Nanobody variants against a CBS domain-containing protein

The surface that the nanobody covered on its target, a CBS domain-containing protein, combined a largely nonpolar patch of strands, neighbouring loops bearing aromatic and acidic side chains, and part of a helix.

Target sequence: MKVGDILRNKTARVITVRMNETVGVAAQLMRASNVSALVVKDVVRTEGNTAAGMFTERDVVRAIAEHGAAGVTMKVSQLISPQRLISCSTEDTLEHVRHLMNVHHIRHLPVIVDFALAGVISMRDVSSAFDEAEAPVAA

Starting nanobody: EVQLVESGGGLVQPGGSLTLSCAASGFTVSDANMAWYRQAPGKKRELVAFIRIDGKTRYMDSVKGRFTISRDNAKNSVYLQMNSLRAEDTAVYYCAAQQRSRLEISWGQGTLVTVSS

The two are predicted to dock like this:
Amino acid sequence: MKVGDILRNKTARVITVRMNETVGVAAQLMRASNVSALVVKDVVRTEGNTAAGMFTERDVVRAIAEHGAAGVTMKVSQLISPQRLISCSTEDTLEHVRHLMNVHHIRHLPVIVDFALAGVISMRDVSSAFDEAEAPVAA
Amino acid sequence: EVQLVESGGGLVQPGGSLTLSCAASGFTVSDANMAWYRQAPGKKRELVAFIRIDGKTRYMDSVKGRFTISRDNAKNSVYLQMNSLRAEDTAVYYCAAQQRSRLEISWGQGTLVTVSS
């Protein structure tokens, strides 16, 4: 089973945020949109269809844990980790995606096709697909 | 360190041909999705041609049949053969790379192509 199979069967929205937006506004957007992750876009260099990173609920928690109230006014760009700039494609297997998530300690990956953002896949999406397909249990 | 160095741009007559080259270092071109983009003055950067890791290619409609993207793994390079050039092909051409499972896109410095009488 491949990432593309999940995206076609999923009604997930892709919610984006600009690099210069604040953590506080990003958190409000997550709540308003009922999502746990945002795609960070770099709209200056391209037509705005390229992803610069992911910004998640974990990043909000980290900003506040490390900086207290000041974390709310930090910019999203200050919290993007180069080590976690990982993606997948629609042709990747779910096992490969799970491997990337485990190795890099992330729960969301942007899905990229020909440099363009095609969607987001989460650990929950991967686990649910295995359950529905009766695929071998993945830990 | 990842570097992309474009060359082969220049001034050419309408109907003429050019070959652009992109020499890559810091990664293997066969392990990356590679593309050519172009940007005319005052316009946004647009995709021209794409070659995937698996070798499949894709072209913007206005260049189909005139441009060919190719890869030479031995030279770690990507090429854009441009035939039947038109005035609207005038732009700075950029090589771009996205390595397997990486989000970052690496860009070259660009090479200018001018199609003029």
């Amino acid at each position: 089973m491949k990432v593309g199979d999940i995206l076609r069967n999923k009604t997930a929205r892709v919610i984006t945020v600009r690099m210069n937006e604040t953590v506080g506004v990003a958190a409000q957007l997550m709540r308003a949109s009922n999502v746990s992750a945002l795609v960070v876009k770099d709209v200056v260099r391209t037509e705005g269809n390229t992803a610069a990173g992911m910004f998640t609920e974990r990043d909000v928690v980290r900003a506040i844990a490390e900086h207290g109230a000041a974390g709310v006014t930090m910019k999203v760009s200050q919290l993007i980790s180069p080590q976690r700039l990982i993606s997948c494609s629609t042709e990747d297997t779910l096992e490969h995606v799970r491997h990337l998530m485990n190795v890099h300690h992330i729960r969301h990956l942007p899905v990229i096709v020909d440099f363009a953002l095609a969607g987001v896949i989460s650990m929950r999406d991967v686990s649910s697909a295995f359950d529905e397909a009766e695929a071998p249990v993945a830990a | 360190e990842v570097q992309l160095v474009e060359s082969g741009g220049g001034l050419v007559q309408p109907g003429g041909s050019l070959t652009l080259s992109c020499a890559a270092s810091g990664f293997t071109v066969s392990d990356a999705n590679m593309a050519w983009y172009r940007q005319a003055p005052g316009k946004k950067r647009e995709l021209v041609a794409f070659i995937r890791i698996d070798g499949k290619t894709r072209y913007m409609d206005s260049v189909k049949g005139r441009f060919t993207i190719s890869r030479d793994n031995a030279k770690n390079s990507v090429y854009l053969q441009m035939n039947s050039l038109r005035a609207e092909d005038t732009a700075v051409y950029y090589c771009a790379a996205q390595q397997r499972s990486r989000l970052e896109i690496s860009w070259g410095q660009g090479t200018l192509v001018t199609v003029s009488s």

Every structure here was predicted, and every outcome was computed from the modelled interface rather than measured. Numbering runs sequentially along each chain, without an antibody scheme, and residues belong to the binder unless marked as the target's.

At the start, CDR3 formed backbone hydrogen bonds with target L85 and S87 and set L103 against target A51, A52, G53, L85, S87, P110 and I112. A35, Y37, F50, A96, Q98 and I105 surrounded target F115, while R52 and R58 formed salt bridges with target D114. Each candidate was made from, and compared with, the incumbent, the best design up to that point.

1. L103K ranked far lower than the starting design. The candidate could not be placed reliably on the target, so its contacts were unknown. Leucine had occupied a mostly nonpolar site, where burying a charged lysine would probably be costly.

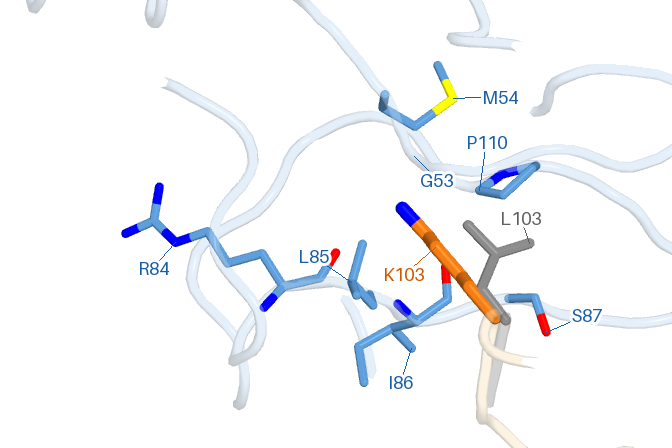
L103K overlaid on the earlier pose, with the old side chain gray, the new one orange, and target residues including G53, L85 and P110 blue. Each close-up shows one of several predicted models, with close polar atoms joined by dashes; the description keeps to bonds found in a majority of the models.

2. F50W/S101G was predicted to be tolerated, ranking about level, and was not kept. In CDR2, tryptophan still lay against target D114 and F115 and added a hydrogen bond to the aspartate. Glycine preserved the backbone bond to target S87 but gave up target H96 and L100. Gains and losses may have cancelled.

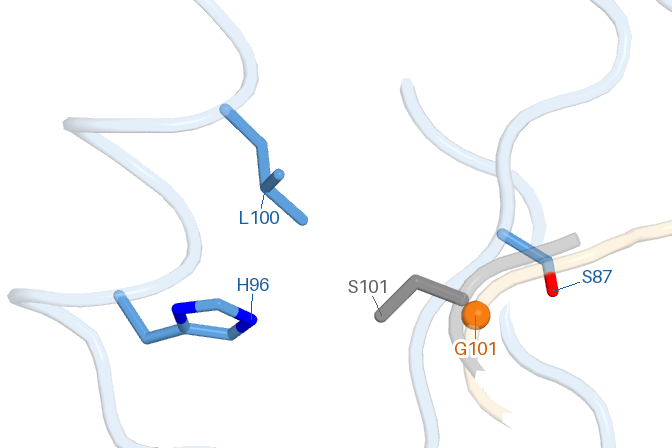
S101G beside target S87, H96 and L100.

3. S101N was predicted to bind better and became the incumbent. Asparagine retained serine's contacts with target S87, H96 and L100, and added hydrogen bonds to target D92 and the backbone of target S87. The longer amide apparently reached partners that a short hydroxyl could not.

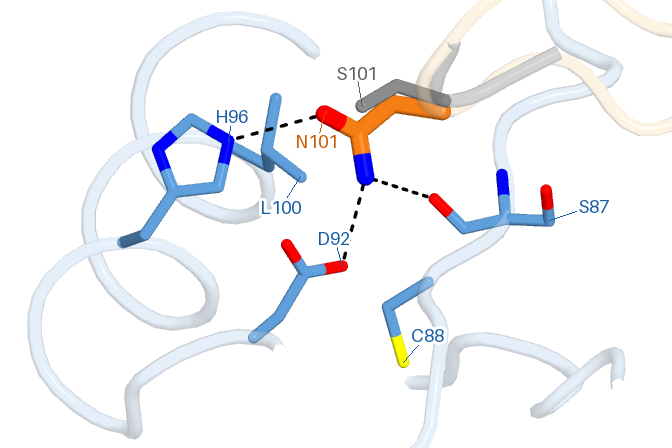
S101N among target S87, D92, H96 and L100.

4. F50G/N101D ranked higher, and both mutations were carried forward. Glycine surrendered the ring's contacts with target D114 and F115, while N33 in CDR1 met target F115 and framework K44 and R45 gained contacts with target V43 and T46, respectively. Aspartate added packing against target H96, but traded the hydrogen bond to target D92 for a close approach of like charges. Removing the ring may have let the framework settle closer, though neither mutation was tested alone.

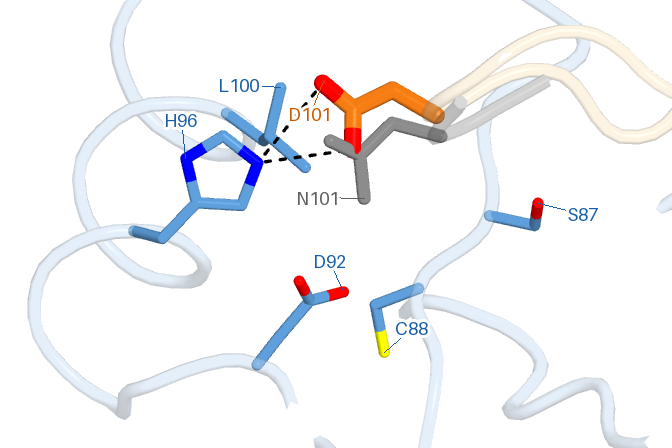
N101D with target S87, D92, H96 and L100.

5. R52H/L103Y gave a much poorer predicted binder. Histidine lost the salt bridge to target D114, and several framework contacts disappeared. Tyrosine kept leucine's neighbours and even added hydrogen bonds to the backbone of target A52 and G53. The missing charge pair, the bulkier ring, or both could have outweighed those bonds.

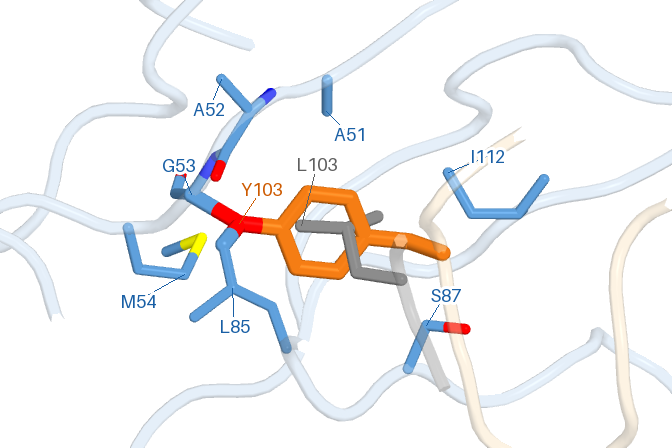
L103Y near target A51, A52, G53, L85 and S87.

6. M34D/A96W was predicted to be severely damaging. Both original residues had only grazed target F115. Tryptophan now pressed against it, but the binder shifted, and Y37, K44 and R45 lost contacts. Position 34 in CDR1 usually points into a nanobody's core, so aspartate may also have strained the fold.

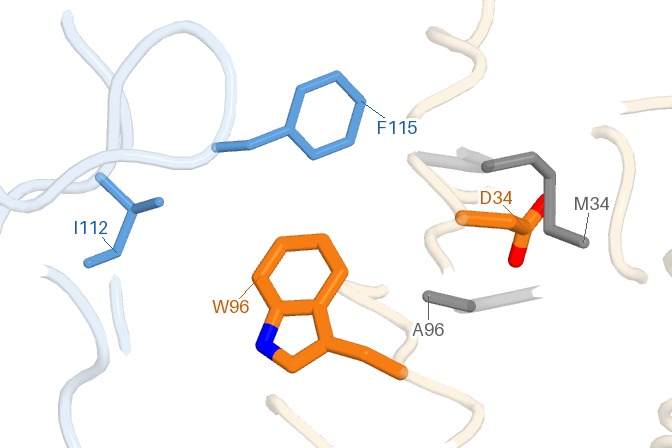
M34D and A96W with target I112 and F115.

7. N33Q/Q98H ranked lower. Both positions stayed against target F115, and histidine also reached target I112, but K44 lost its hold on target V43, T46 and E47. The added packing seemingly did not repay the loss along that loop.

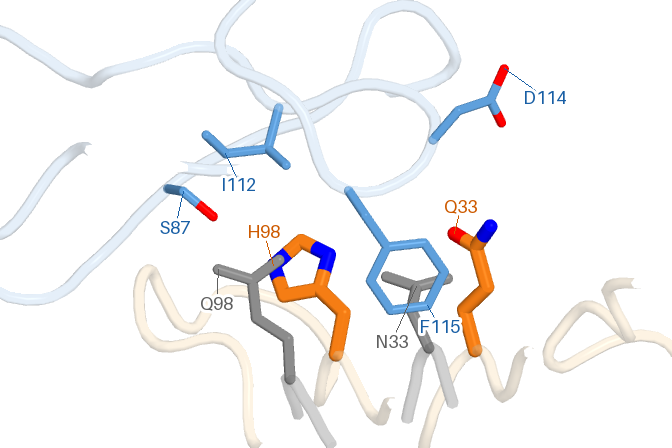
N33Q and Q98H near target I112, D114 and F115.

8. A35F/Q98M was predicted to diminish binding sharply, and no dependable pose emerged. Alanine and glutamine had both bordered target F115. A phenyl ring at position 35 might have taken the space that the target's ring needed, although methionine could have contributed.

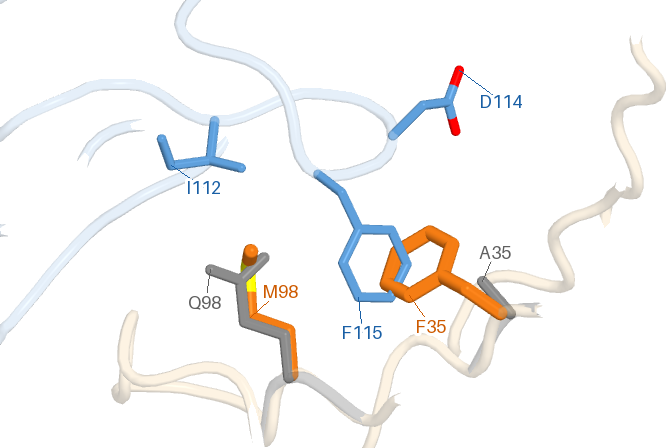
A35F and Q98M overlaid on the earlier pose, with target I112, D114 and F115.

9. L103F/I105Y ranked far below the incumbent. Its placement was too uncertain for contacts to be assigned. Leucine had fitted the strand patch and isoleucine had flanked target F115, so two larger, rigid rings plausibly overcrowded this stretch of CDR3.

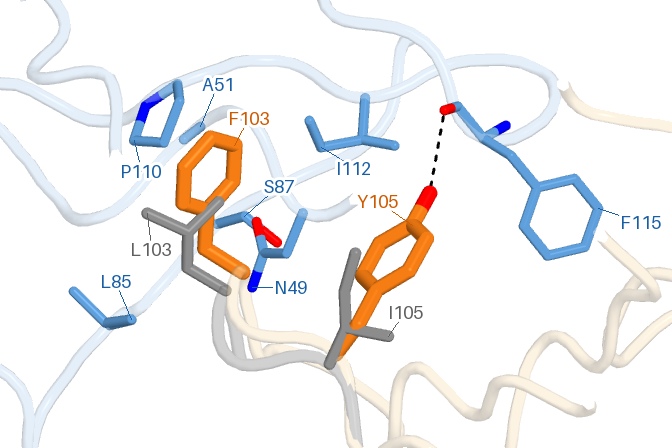
L103F and I105Y with target A51, L85, P110, I112 and F115.

10. N33Y/D101N was predicted to bind much worse. Tyrosine still touched target F115, asparagine recovered its hydrogen bond to target D92, and framework E46 came near the like-charged target E47. Asparagine had been useful in candidate 3, which casts suspicion on tyrosine, but the reversal at 101 may also have cost something.

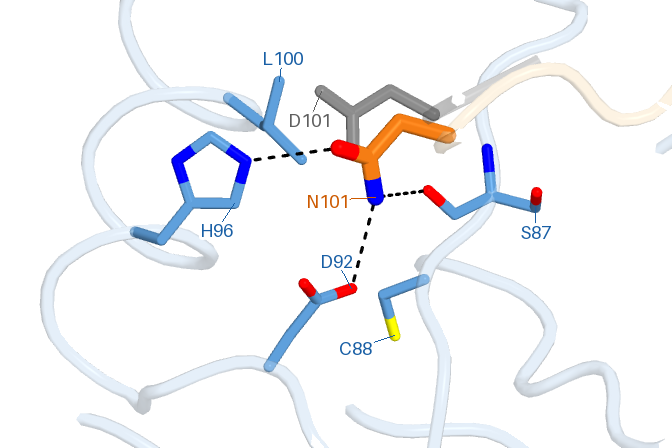
D101N beside target S87, D92, H96 and L100.

11. E104P alone produced a far poorer predicted binder. Both residues only brushed target L85, yet K44 lost its contacts with the target loop while Q98 gained target S87 and I112. Proline restricts the backbone and lacks an amide hydrogen, so it may have distorted CDR3 next to L103.

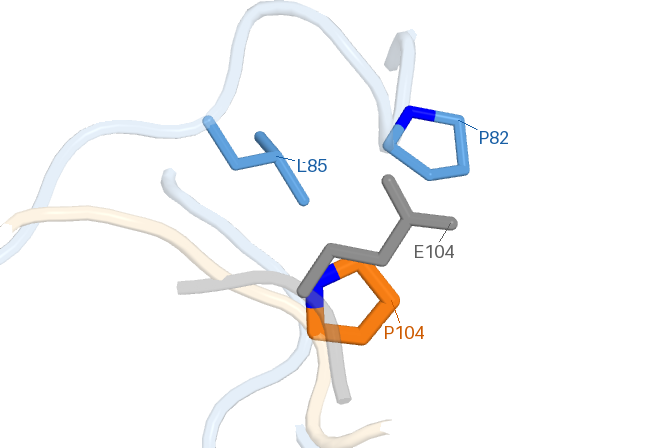
E104P near target P82 and L85.

12. N33V was predicted to diminish binding. Valine met target F115 as asparagine had, and A96 joined it, but K44 and R45 lost hydrogen bonds to the target's backbone. The local contacts did not explain the preference for asparagine.

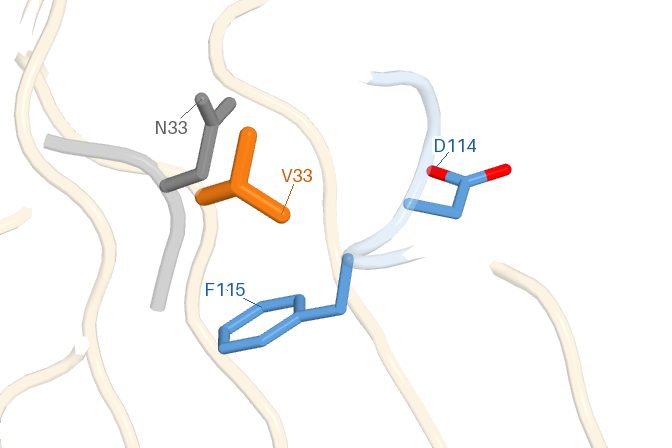
N33V beside target D114 and F115.

13. N33M/R102L ranked below the incumbent. Methionine touched target D114 as well as target F115, and leucine kept the backbone hydrogen bond to target S87. K44 again let go of the target loop, which may have mattered, as may the removal of arginine's charge.

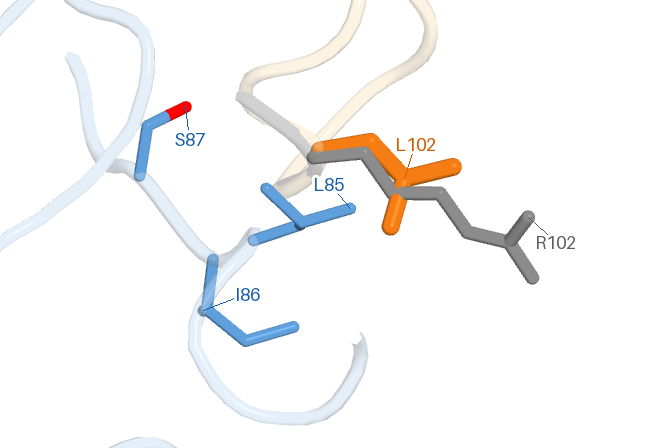
R102L with target L85, I86 and S87.

14. A97L/L103I was predicted to be advantageous and became the incumbent. Position 97 hardly touched the target before or after. Isoleucine kept the backbone bond to target L85 and most of the packing, exchanging target S87 and I112 for target I86. A96, R102 and E104 also gained contacts. The branched shape may have seated CDR3 better, or L97 may have helped indirectly.

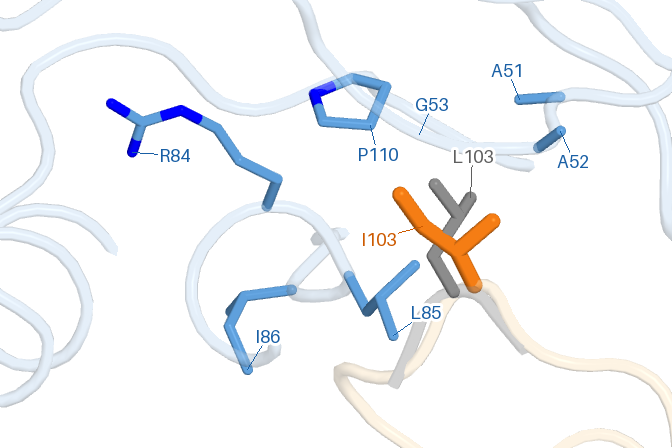
L103I among target A51, A52, G53, L85, I86 and P110.

15. I103Q/E104I was predicted to bind far worse, with no trustworthy pose. Glutamine put a polar amide where isoleucine had met nonpolar surface, a likely penalty given L103K. The replacement of E104, which had rested against target L85, could not be judged separately.

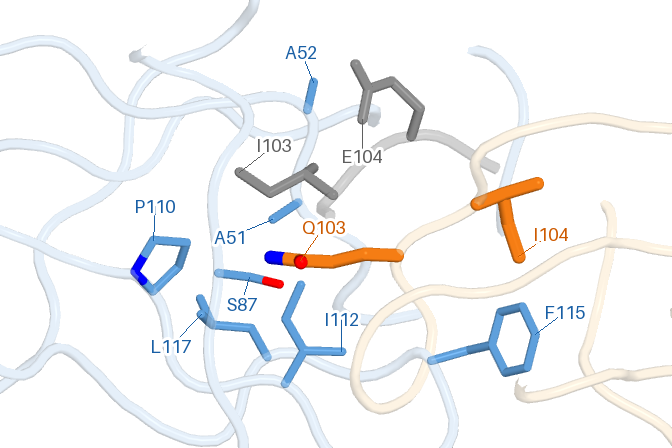
I103Q and E104I overlaid on the earlier pose, with target A51, A52, S87, P110 and I112.

The best design overall was candidate 14, which carried F50G/A97L/S101D/L103I relative to the start. It ranked far higher than the starting design, and its interface was predicted with confidence.

Final nanobody: EVQLVESGGGLVQPGGSLTLSCAASGFTVSDANMAWYRQAPGKKRELVAGIRIDGKTRYMDSVKGRFTISRDNAKNSVYLQMNSLRAEDTAVYYCALQQRDRIEISWGQGTLVTVSS

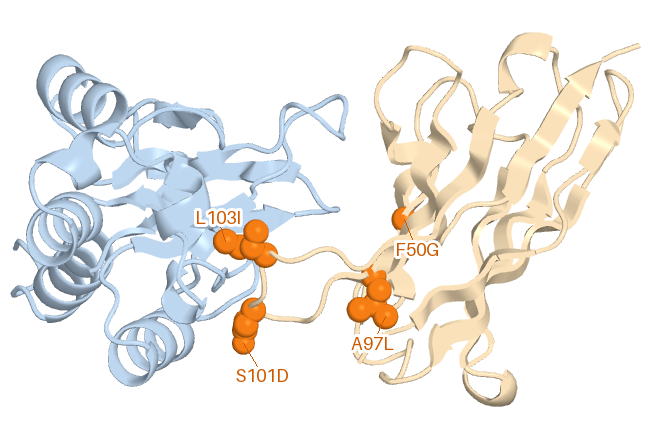
The final complex, with the target pale blue, the binder pale orange, and side chains that differ from the start as orange spheres.

Against this target, the predictions favored a CDR3 whose backbone paired with target L85 and S87, with a medium-sized aliphatic residue at 103 on the strand patch. Lysine there ranked far lower, as did double mutants containing glutamine or an aromatic ring at that position, and so did proline at 104. Position 101 was best served by asparagine or aspartate bonding to target H96, and neighbouring R100 formed a salt bridge with target D92 in the final model.

Around target F115, the predictions favored a lining of N33, A35, Y37, A96, Q98 and I105, with R52 supplying a positive charge for target D114 and no need for a ring at 50. Every candidate that replaced N33 or enlarged 35, 96 or 105 ranked lower, though only N33V was tested alone. The highest-ranked designs also held the target loop from V43 to E47 through framework K44 and R45, and extra packing elsewhere was disfavored when it came with a loss of that grip.